The target is tryptophanase from Mycobacteriaceae: MDDRAESDLAWELADLISPALTDRDRSRFYAAIGSGECYTAIDTALQTMAQQGAPITSELITKLTEWLGAYAHSADAPRLHELLRVIKSAGSAPRA

The starting antibody Fv, with each chain numbered sequentially: VH: QVQLVQSGAEVKKPGASVKVSCKASGYTFTSFPLHWVRQAPGQGLEWMGRIFTNSGEAKYAPRLQDRVTMTRDTSTSTVYMELSSLRSEDTAVYYCARLLVYISNNVAVWGQGTTVTVSS VL: DVVMTQSPLSLPVTLGQPASISCKSSQSLELNFLSDNLNWFQQRPGQSPRRLIYKADNRDSGVPDRFSGSGSGTDFTLKISRVEAEDVGVYYCMQDLFYPYTFGQGTRLEIK

The two are predicted to dock like this:
Amino acid sequence: MDDRAESDLAWELADLISPALTDRDRSRFYAAIGSGECYTAIDTALQTMAQQGAPITSELITKLTEWLGAYAHSADAPRLHELLRVIKSAGSAPRA
Amino acid sequence: QVQLVQSGAEVKKPGASVKVSCKASGYTFTSFPLHWVRQAPGQGLEWMGRIFTNSGEAKYAPRLQDRVTMTRDTSTSTVYMELSSLRSEDTAVYYCARLLVYISNNVAVWGQGTTVTVSS
Amino acid sequence: DVVMTQSPLSLPVTLGQPASISCKSSQSLELNFLSDNLNWFQQRPGQSPRRLIYKADNRDSGVPDRFSGSGSGTDFTLKISRVEAEDVGVYYCMQDLFYPYTFGQGTRLEIK
């Protein structure tokens, strides 16, 4: 996954979790992405989604799987794979 | 309105098991995990674990991992907590709760509590 | 496990006066750039707990504005600007960043 695709993924995740964020946290999230901290932003979003659940599409799961593949040799990879597994388990139908 | 309604009080002997139920209403049951928290008499709160109601996958506090099992039944919107090999120290009020909800217009909701007494 | 330490454990307050409760964690509760994973719960006598504050300083829906949270990292405070009779109970902080989630010992607020 190239830098542009990683940035686009970070923005998509920010928009997905935005309703669950306070105004201050939302601003901090977008500022992190805008300053180029996309890896940290994606990691942070995954931890948020794993904790509280969020609706997730098969398309987004595919993008996250590709992103993780780019970091297969990272020391973080086992933890990030577990986060994605938990998100798949937690996420489902739209919230009422 | 969101409600969590728990099963009634239980009296058990040491070595037995107890299964407490928690029925959810007023929201989409499968969209939020449910947590179990207990409180021994005169003591503070202890987090026991949580279950994802969609998948049934649970995470338990390590102290209790060998003795606790959490399950759910999506057809009745009910979560169960089973604690085995009961000891007198397990005497407590057991709460189910929808914690960790940070979405606008949603609040944390607790069940009314279920008293479990373990005595010989 | 992350140890959550509250002070004071007993807090007698005159009606209408402010109250302040401290909570300290053995580890930072920050998740990168997000607000701290620190919650405050109130338990009135004979009742289930209810959440007052989440993410360190955000009031839950329906919580009166006399309740406020502050702090970051390892040091957090719950303040009640003017204590009312209905505020009697035990207050708990809880961290939800690290498994297992852990509570402080509780602070018993009483009207003197």
């Amino acid at each position: 996954m190239d830098d542009r695709a990683e940035s686009d993924l970070a923005w998509e995740l920010a928009d997905l979790i935005s309703p669950a964020l306070t105004d201050r946290d939302r601003s901090r999230f977008y500022a992190a992405i805008g300053s180029g901290e996309c890896y940290t932003a994606i990691d942070t979003a995954l931890q948020t989604m794993a904790q509280q659940g969020a609706p997730i599409t098969s398309e987004l799961i595919t993008k996250l799987t590709e992103w993780l593949g780019a970091y297969a040799h990272s020391a973080d990879a086992p933890r990030l794979h577990e986060l994605l597994r938990v998100i798949k388990s937690a996420g489902s139908a739209p919230r009422a | 309105q969101v409600q969590l309604v728990q099963s009634g009080a239980e009296v058990k002997k040491p070595g037995a098991s107890v299964k407490v139920s928690c029925k959810a209403s007023g929201y989409t049951f499968t969209s939020f995990p449910l947590h179990w928290v207990r409180q021994a008499p005169g003591q503070g709160l202890e987090w026991m674990g949580r279950i994802f109601t969609n998948s049934g996958e649970a995470k338990y506090a390590p102290r209790l991992q060998d003795r606790v099992t959490m399950t759910r039944d999506t057809s009745t919107s009910t979560v169960y907590m089973e604690l085995s090999s009961l000891r007198s120290e397990d005497t407590a009020v057991y709460y189910c709760a929808r914690l960790l909800v940070y979405i606008s217009n949603n609040v944390a909701v607790w069940g009314q509590g279920t008293t479990v007494t373990v005595s010989s | 496990d992350v140890v959550m330490t509250q002070s004071p454990l007993s807090l007698p307050v005159t009606l209408g006066q402010p109250a302040s409760i401290s909570c300290k964690s053995s580890q930072s509760l920050e998740l990168n750039f997000l607000s701290d994973n620190l919650n405050w719960f109130q338990q009135r006598p004979g009742q289930s707990p209810r959440r007052l504050i989440y993410k360190a300083d955000n009031r839950d829906s329906g919580v009166p504005d006399r309740f406020s949270g502050s702090g970051s990292g390892t040091d957090f405070t719950l303040k009640i600007s003017r204590v009312e009779a209905e505020d009697v109970g035990v207050y708990y902080c809880m961290q939800d960043l690290f498994y297992p989630y852990t509570f402080g010992q509780g602070t018993r607020l009483e009207i003197k």

All complexes here are computer models, and all binding outcomes are predicted from them rather than measured.

## Mutant 1

Swapped into the starting design, our first reference, L:Asn32Thr and L:Leu34Asn severely impair predicted binding. (H: and L: mark the antibody's heavy and light chains; target residues have no prefix.) In the reference, L:Asn32 touches Thr40 and hydrogen-bonds to Thr44, while L:Leu34 rests against Asp25 and Thr44. The mutant cannot be placed reliably on the target, and neither mutation can be blamed alone.

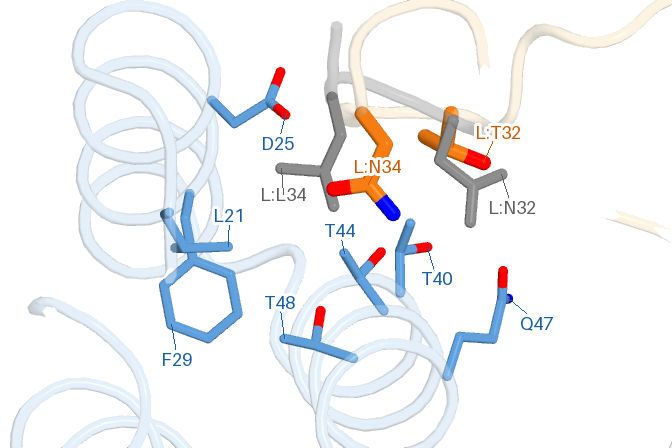
L:Asn32Thr and L:Leu34Asn near Asp25, Thr40 and Thr44, with old side chains gray, new ones orange and target residues blue. In every panel, a dashed line is a polar contact in that particular model; some don't hold up in repeat predictions, and the text doesn't count them.

## Mutant 2

Next to the reference, H:Thr30Ala is predicted to bind about equally well. Threonine only grazes Ser92 and alanine makes no lasting contact, so there seems little to lose.

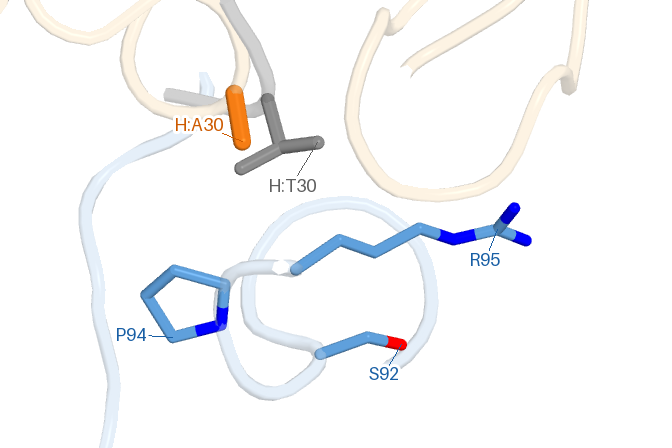
H:Thr30Ala with Ser92, Pro94 and Arg95.

## Mutant 3

For H:Phe52Met, the model gives impaired binding. The phenyl ring lies against Val86 and Ala90, whereas methionine keeps only Ala90. Contacts also change elsewhere, but a broad, rigid ring probably covers this nonpolar patch better than a flexible chain.

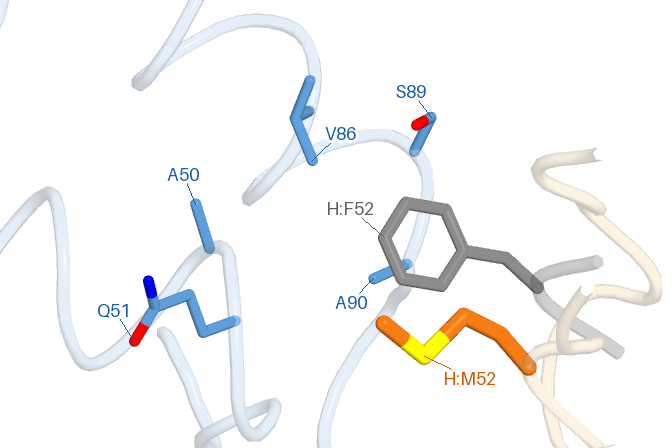
H:Phe52Met with Val86, Ser89 and Ala90.

## Mutant 4

With H:Phe52Asp applied, binding is expected to fall. The Val86 contact disappears again, and H:Ser55 loses a hydrogen bond to Ser89. Placing a carboxylate against nonpolar surface may add a cost for shedding water.

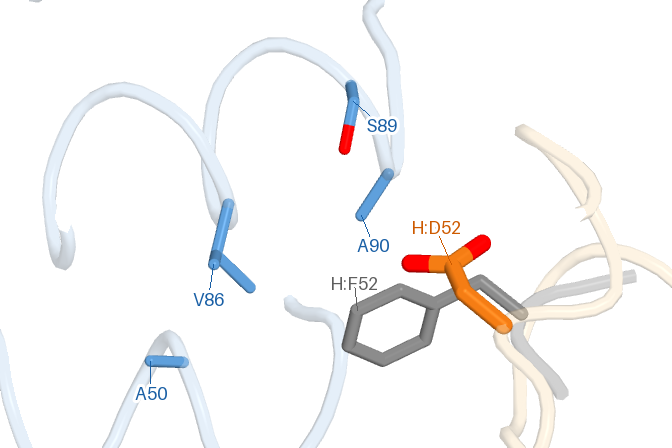
H:Phe52Asp beside Val86, Ser89 and Ala90.

## Mutant 5

Introduced together, H:Ser31Ile and L:Leu34Val weaken modelled binding. H:Ile31 meets Pro55 instead of Arg95, and L:Val34 trades Asp25 and Thr44 for Leu21. L:Leu31 also loses Thr44. The shorter valine may seat the loop poorly despite new bonds to Arg28, though its effect is not isolated.

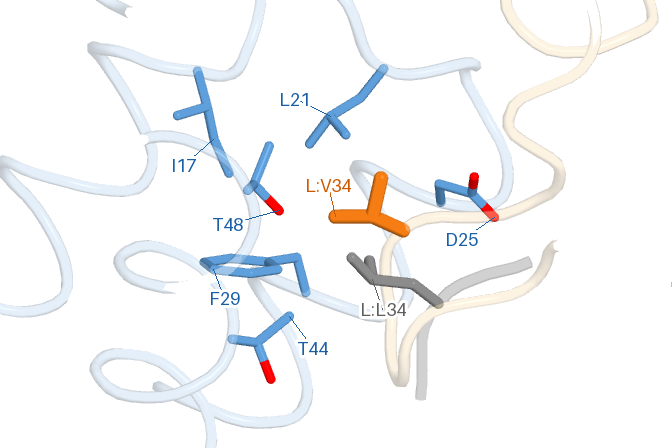
L:Leu34Val with Leu21, Asp25 and Thr44.

## Mutant 6

Compared with the reference, H:Thr30Leu has about the same predicted affinity. Leucine reaches Ala93, where threonine merely brushed Ser92. An added contact at this apparently peripheral position brings no clear benefit.

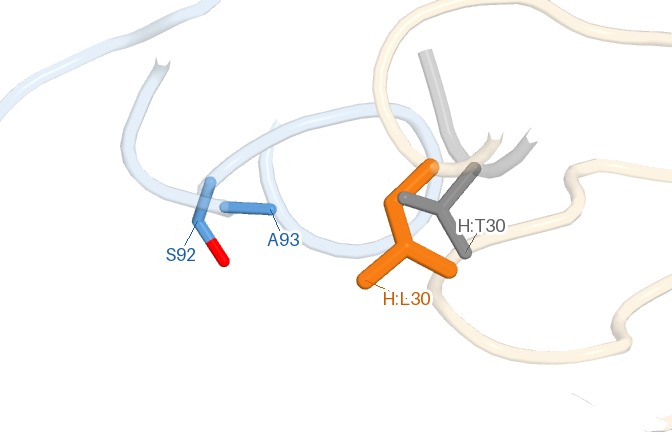
H:Thr30Leu with Ser92 and Ala93.

## Mutant 7

The prediction for H:Tyr102Leu with L:Phe33Ser is greatly impaired binding, with no dependable pose. H:Tyr102 only skims Pro19, Ala20 and Gln52, but L:Phe33 nestles among Arg28, Phe29, Ala32, Ala41 and Thr44. A small polar serine could hardly fill that helical surface, making it the likelier cause, although the mutations are not separated.

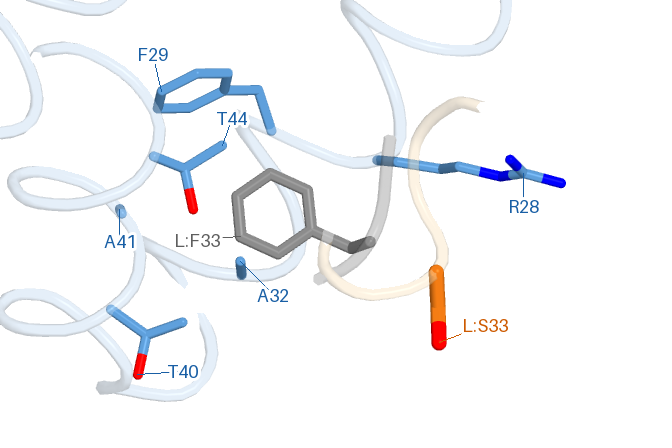
L:Phe33Ser laid onto the reference pose, with Arg28, Phe29, Ala32, Ala41 and Thr44.

## Mutant 8

With L:Leu34His in place, computed binding drops sharply. Leucine's fit against Asp25 and Thr44 gives way to a complex that cannot be modelled with confidence. This single mutation shows that the position matters, perhaps because a flat, polar ring cannot match leucine's aliphatic shape.

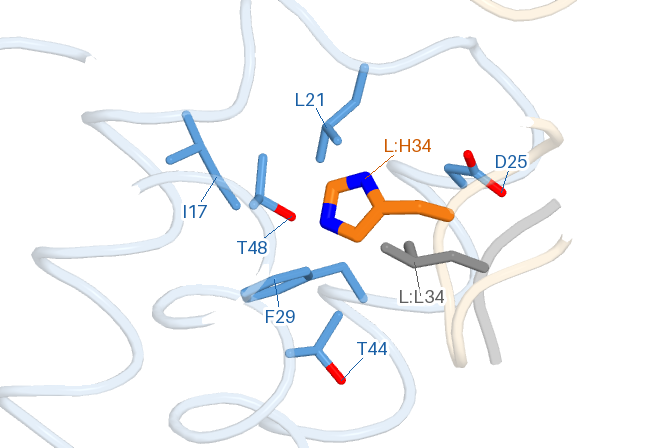
L:Leu34His with Asp25, Phe29 and Thr44.

## Mutant 9

Put into the reference, H:Ile103Val and L:Leu34Arg greatly weaken predicted binding. Valine loses isoleucine's contact with Ala20. Arginine keeps Thr44 but leaves Asp25 and hydrogen-bonds to Gln51. The antibody shifts, costing H:Ser55 contacts with Ser89 and L:Leu31 its contact with Thr44. A long, charged side chain plausibly cannot fit where leucine sat.

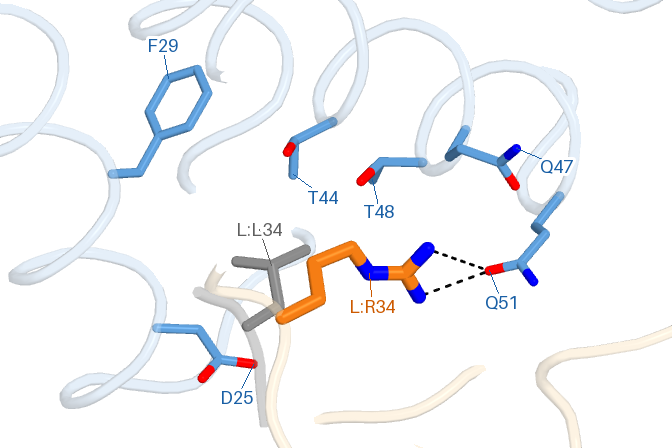
L:Leu34Arg with Asp25, Thr44 and Gln51.

## Mutant 10

Against the reference, H:Phe52Pro with L:Asn37Tyr is predicted to bind worse. Proline gives up Val86 and only brushes Ser89 and Ala90, while H:Ser55 loses a hydrogen bond to Ser89. L:Tyr37 meets Gln51 more fully than asparagine did, and L:Lys55 gains a salt bridge to Asp25, but these gains apparently cannot replace the phenyl ring.

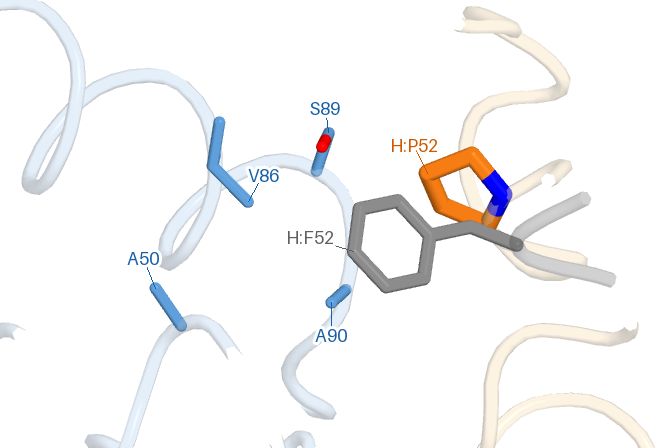
H:Phe52Pro near Val86, Ser89 and Ala90.

## Mutant 11

For H:Asn54Thr with L:Asn58Tyr, the model gives improved binding. H:Thr54 hydrogen-bonds to the backbone of Ser89 and Ala90 instead of Gly91. Where L:Asn58 scarcely reached Thr22, tyrosine lies against Thr22 and Arg24 and hydrogen-bonds to the Arg24 backbone. Elsewhere, L:Lys55 pairs with Asp25 and H:Leu100 meets Gln52. Either mutation could be responsible, and both enter the new reference.

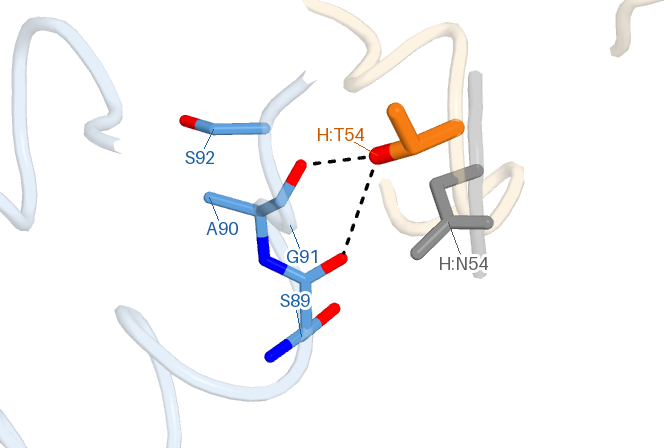
H:Asn54Thr with Ser89, Ala90 and Gly91.

## Mutant 12

With H:Ser31Gln applied, predicted binding is roughly maintained. Glutamine loses serine's contact with Arg95, and H:Tyr102 also lets go of it, suggesting that this loop residue contributes little here. The reference keeps serine.

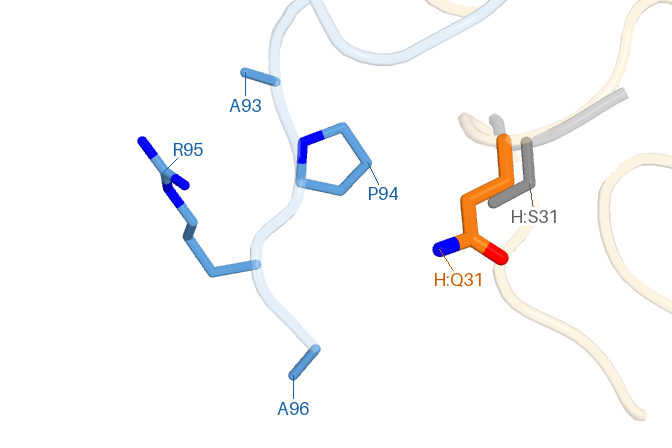
H:Ser31Gln with Ala93, Pro94 and Arg95.

## Mutant 13

Swapped into the reference, H:Ile103Asn boosts computed binding. Isoleucine, by now resting against Pro19, gives way to an amide that hydrogen-bonds to the Pro19 backbone. An available carbonyl plausibly prefers a donor to a hydrocarbon. Nearby, H:Leu100 moves to Gln51 and H:Tyr102 to Gln52. This mutant becomes the reference.

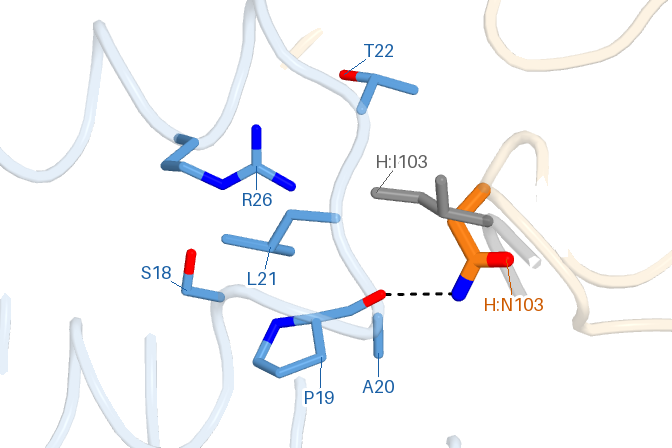
H:Ile103Asn with Pro19, Ala20 and Thr22.

## Mutant 14

Next to the reference, L:Phe33Tyr is expected to bind worse. Tyrosine keeps Arg28, Phe29 and Ala32 but loses Thr40, Ala41 and Thr44, and heavy-chain contacts with Ala93 and Arg95 also go. The site seems too snug or too nonpolar for an added hydroxyl.

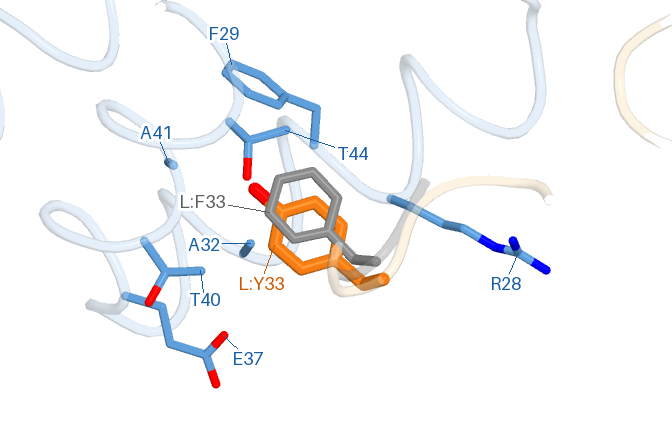
L:Phe33Tyr with Phe29, Ala32, Thr40, Ala41 and Thr44.

## Mutant 15

The modelled result for L:Glu30Gln is improved binding. Glutamate has no persistent target contact, and glutamine only grazes Arg28. The mutation removes a negative charge, but the contacts do not explain the gain. It is carried into the reference.

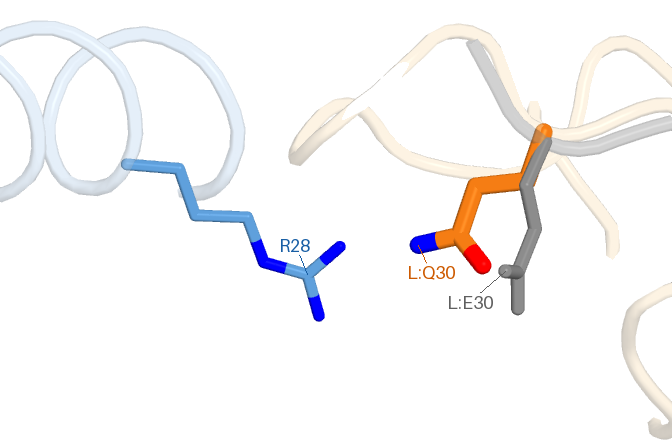
L:Glu30Gln with Arg28.

## Mutant 16

With L:Ser35Glu and L:Tyr54His applied, predicted binding stays about level. Serine hydrogen-bonds to Arg24 and Asp25. Glutamate forms a salt bridge with Arg24 and a hydrogen bond to Thr22, but brings its charge close to Asp25. In the framework, histidine loses most of tyrosine's contact with Thr22. Gains and costs may cancel, and neither mutation is kept.

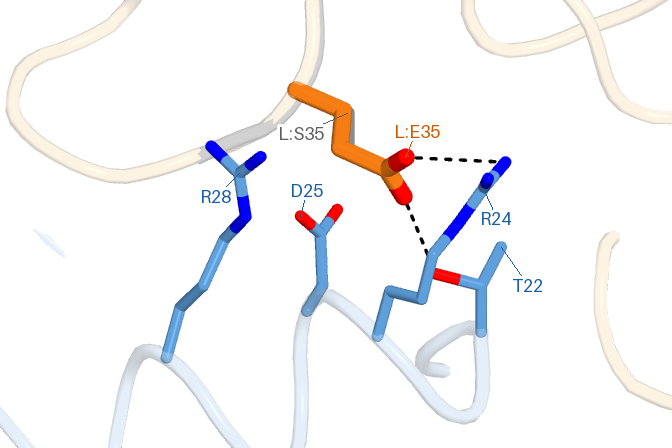
L:Ser35Glu with Thr22, Arg24 and Asp25.

## What the predictions favor

The best design is mutant 15, which carries H:Asn54Thr, H:Ile103Asn, L:Glu30Gln and L:Asn58Tyr and is predicted to bind far better than the start.

Its sequence: VH: QVQLVQSGAEVKKPGASVKVSCKASGYTFTSFPLHWVRQAPGQGLEWMGRIFTTSGEAKYAPRLQDRVTMTRDTSTSTVYMELSSLRSEDTAVYYCARLLVYNSNNVAVWGQGTTVTVSS VL: DVVMTQSPLSLPVTLGQPASISCKSSQSLQLNFLSDNLNWFQQRPGQSPRRLIYKADYRDSGVPDRFSGSGSGTDFTLKISRVEAEDVGVYYCMQDLFYPYTFGQGTRLEIK

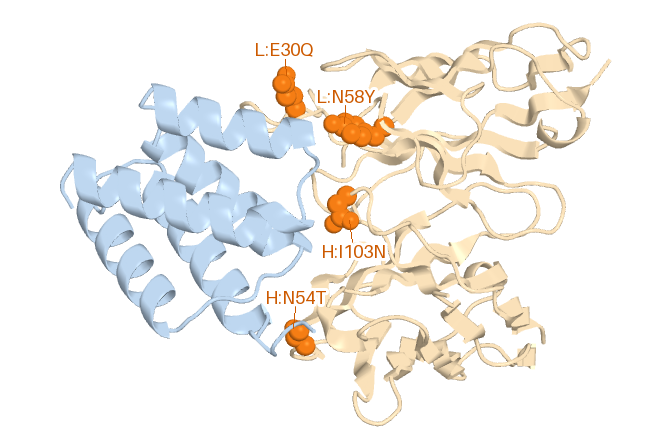
The final complex, with the target pale blue, the binder pale orange and side chains that differ from the start as orange spheres.

The predictions favor a closely fitted hydrophobic anchor in the first light-chain loop: L:Phe33 and L:Leu34 against the helical surface around Phe29 and Thr44. They also favor a phenyl ring at H:52, beside Ala90, over methionine or aspartate, and probably over proline.

Around these anchors, they favor side chains that hydrogen-bond to the target's backbone: asparagine at H:103 and, tested only as a pair, threonine at H:54 and tyrosine at L:58. L:Ser35, L:Lys55 and L:Asp57 supply polar partners for Arg24 and Asp25, and neutral glutamine is preferred to glutamate at L:30. Positions H:30 and H:31 tolerate the single mutations tried.

The changes to avoid, by these predictions, are removing the ring at H:52 and altering the size or polarity of L:33 or L:34, even by as little as a hydroxyl on L:Phe33.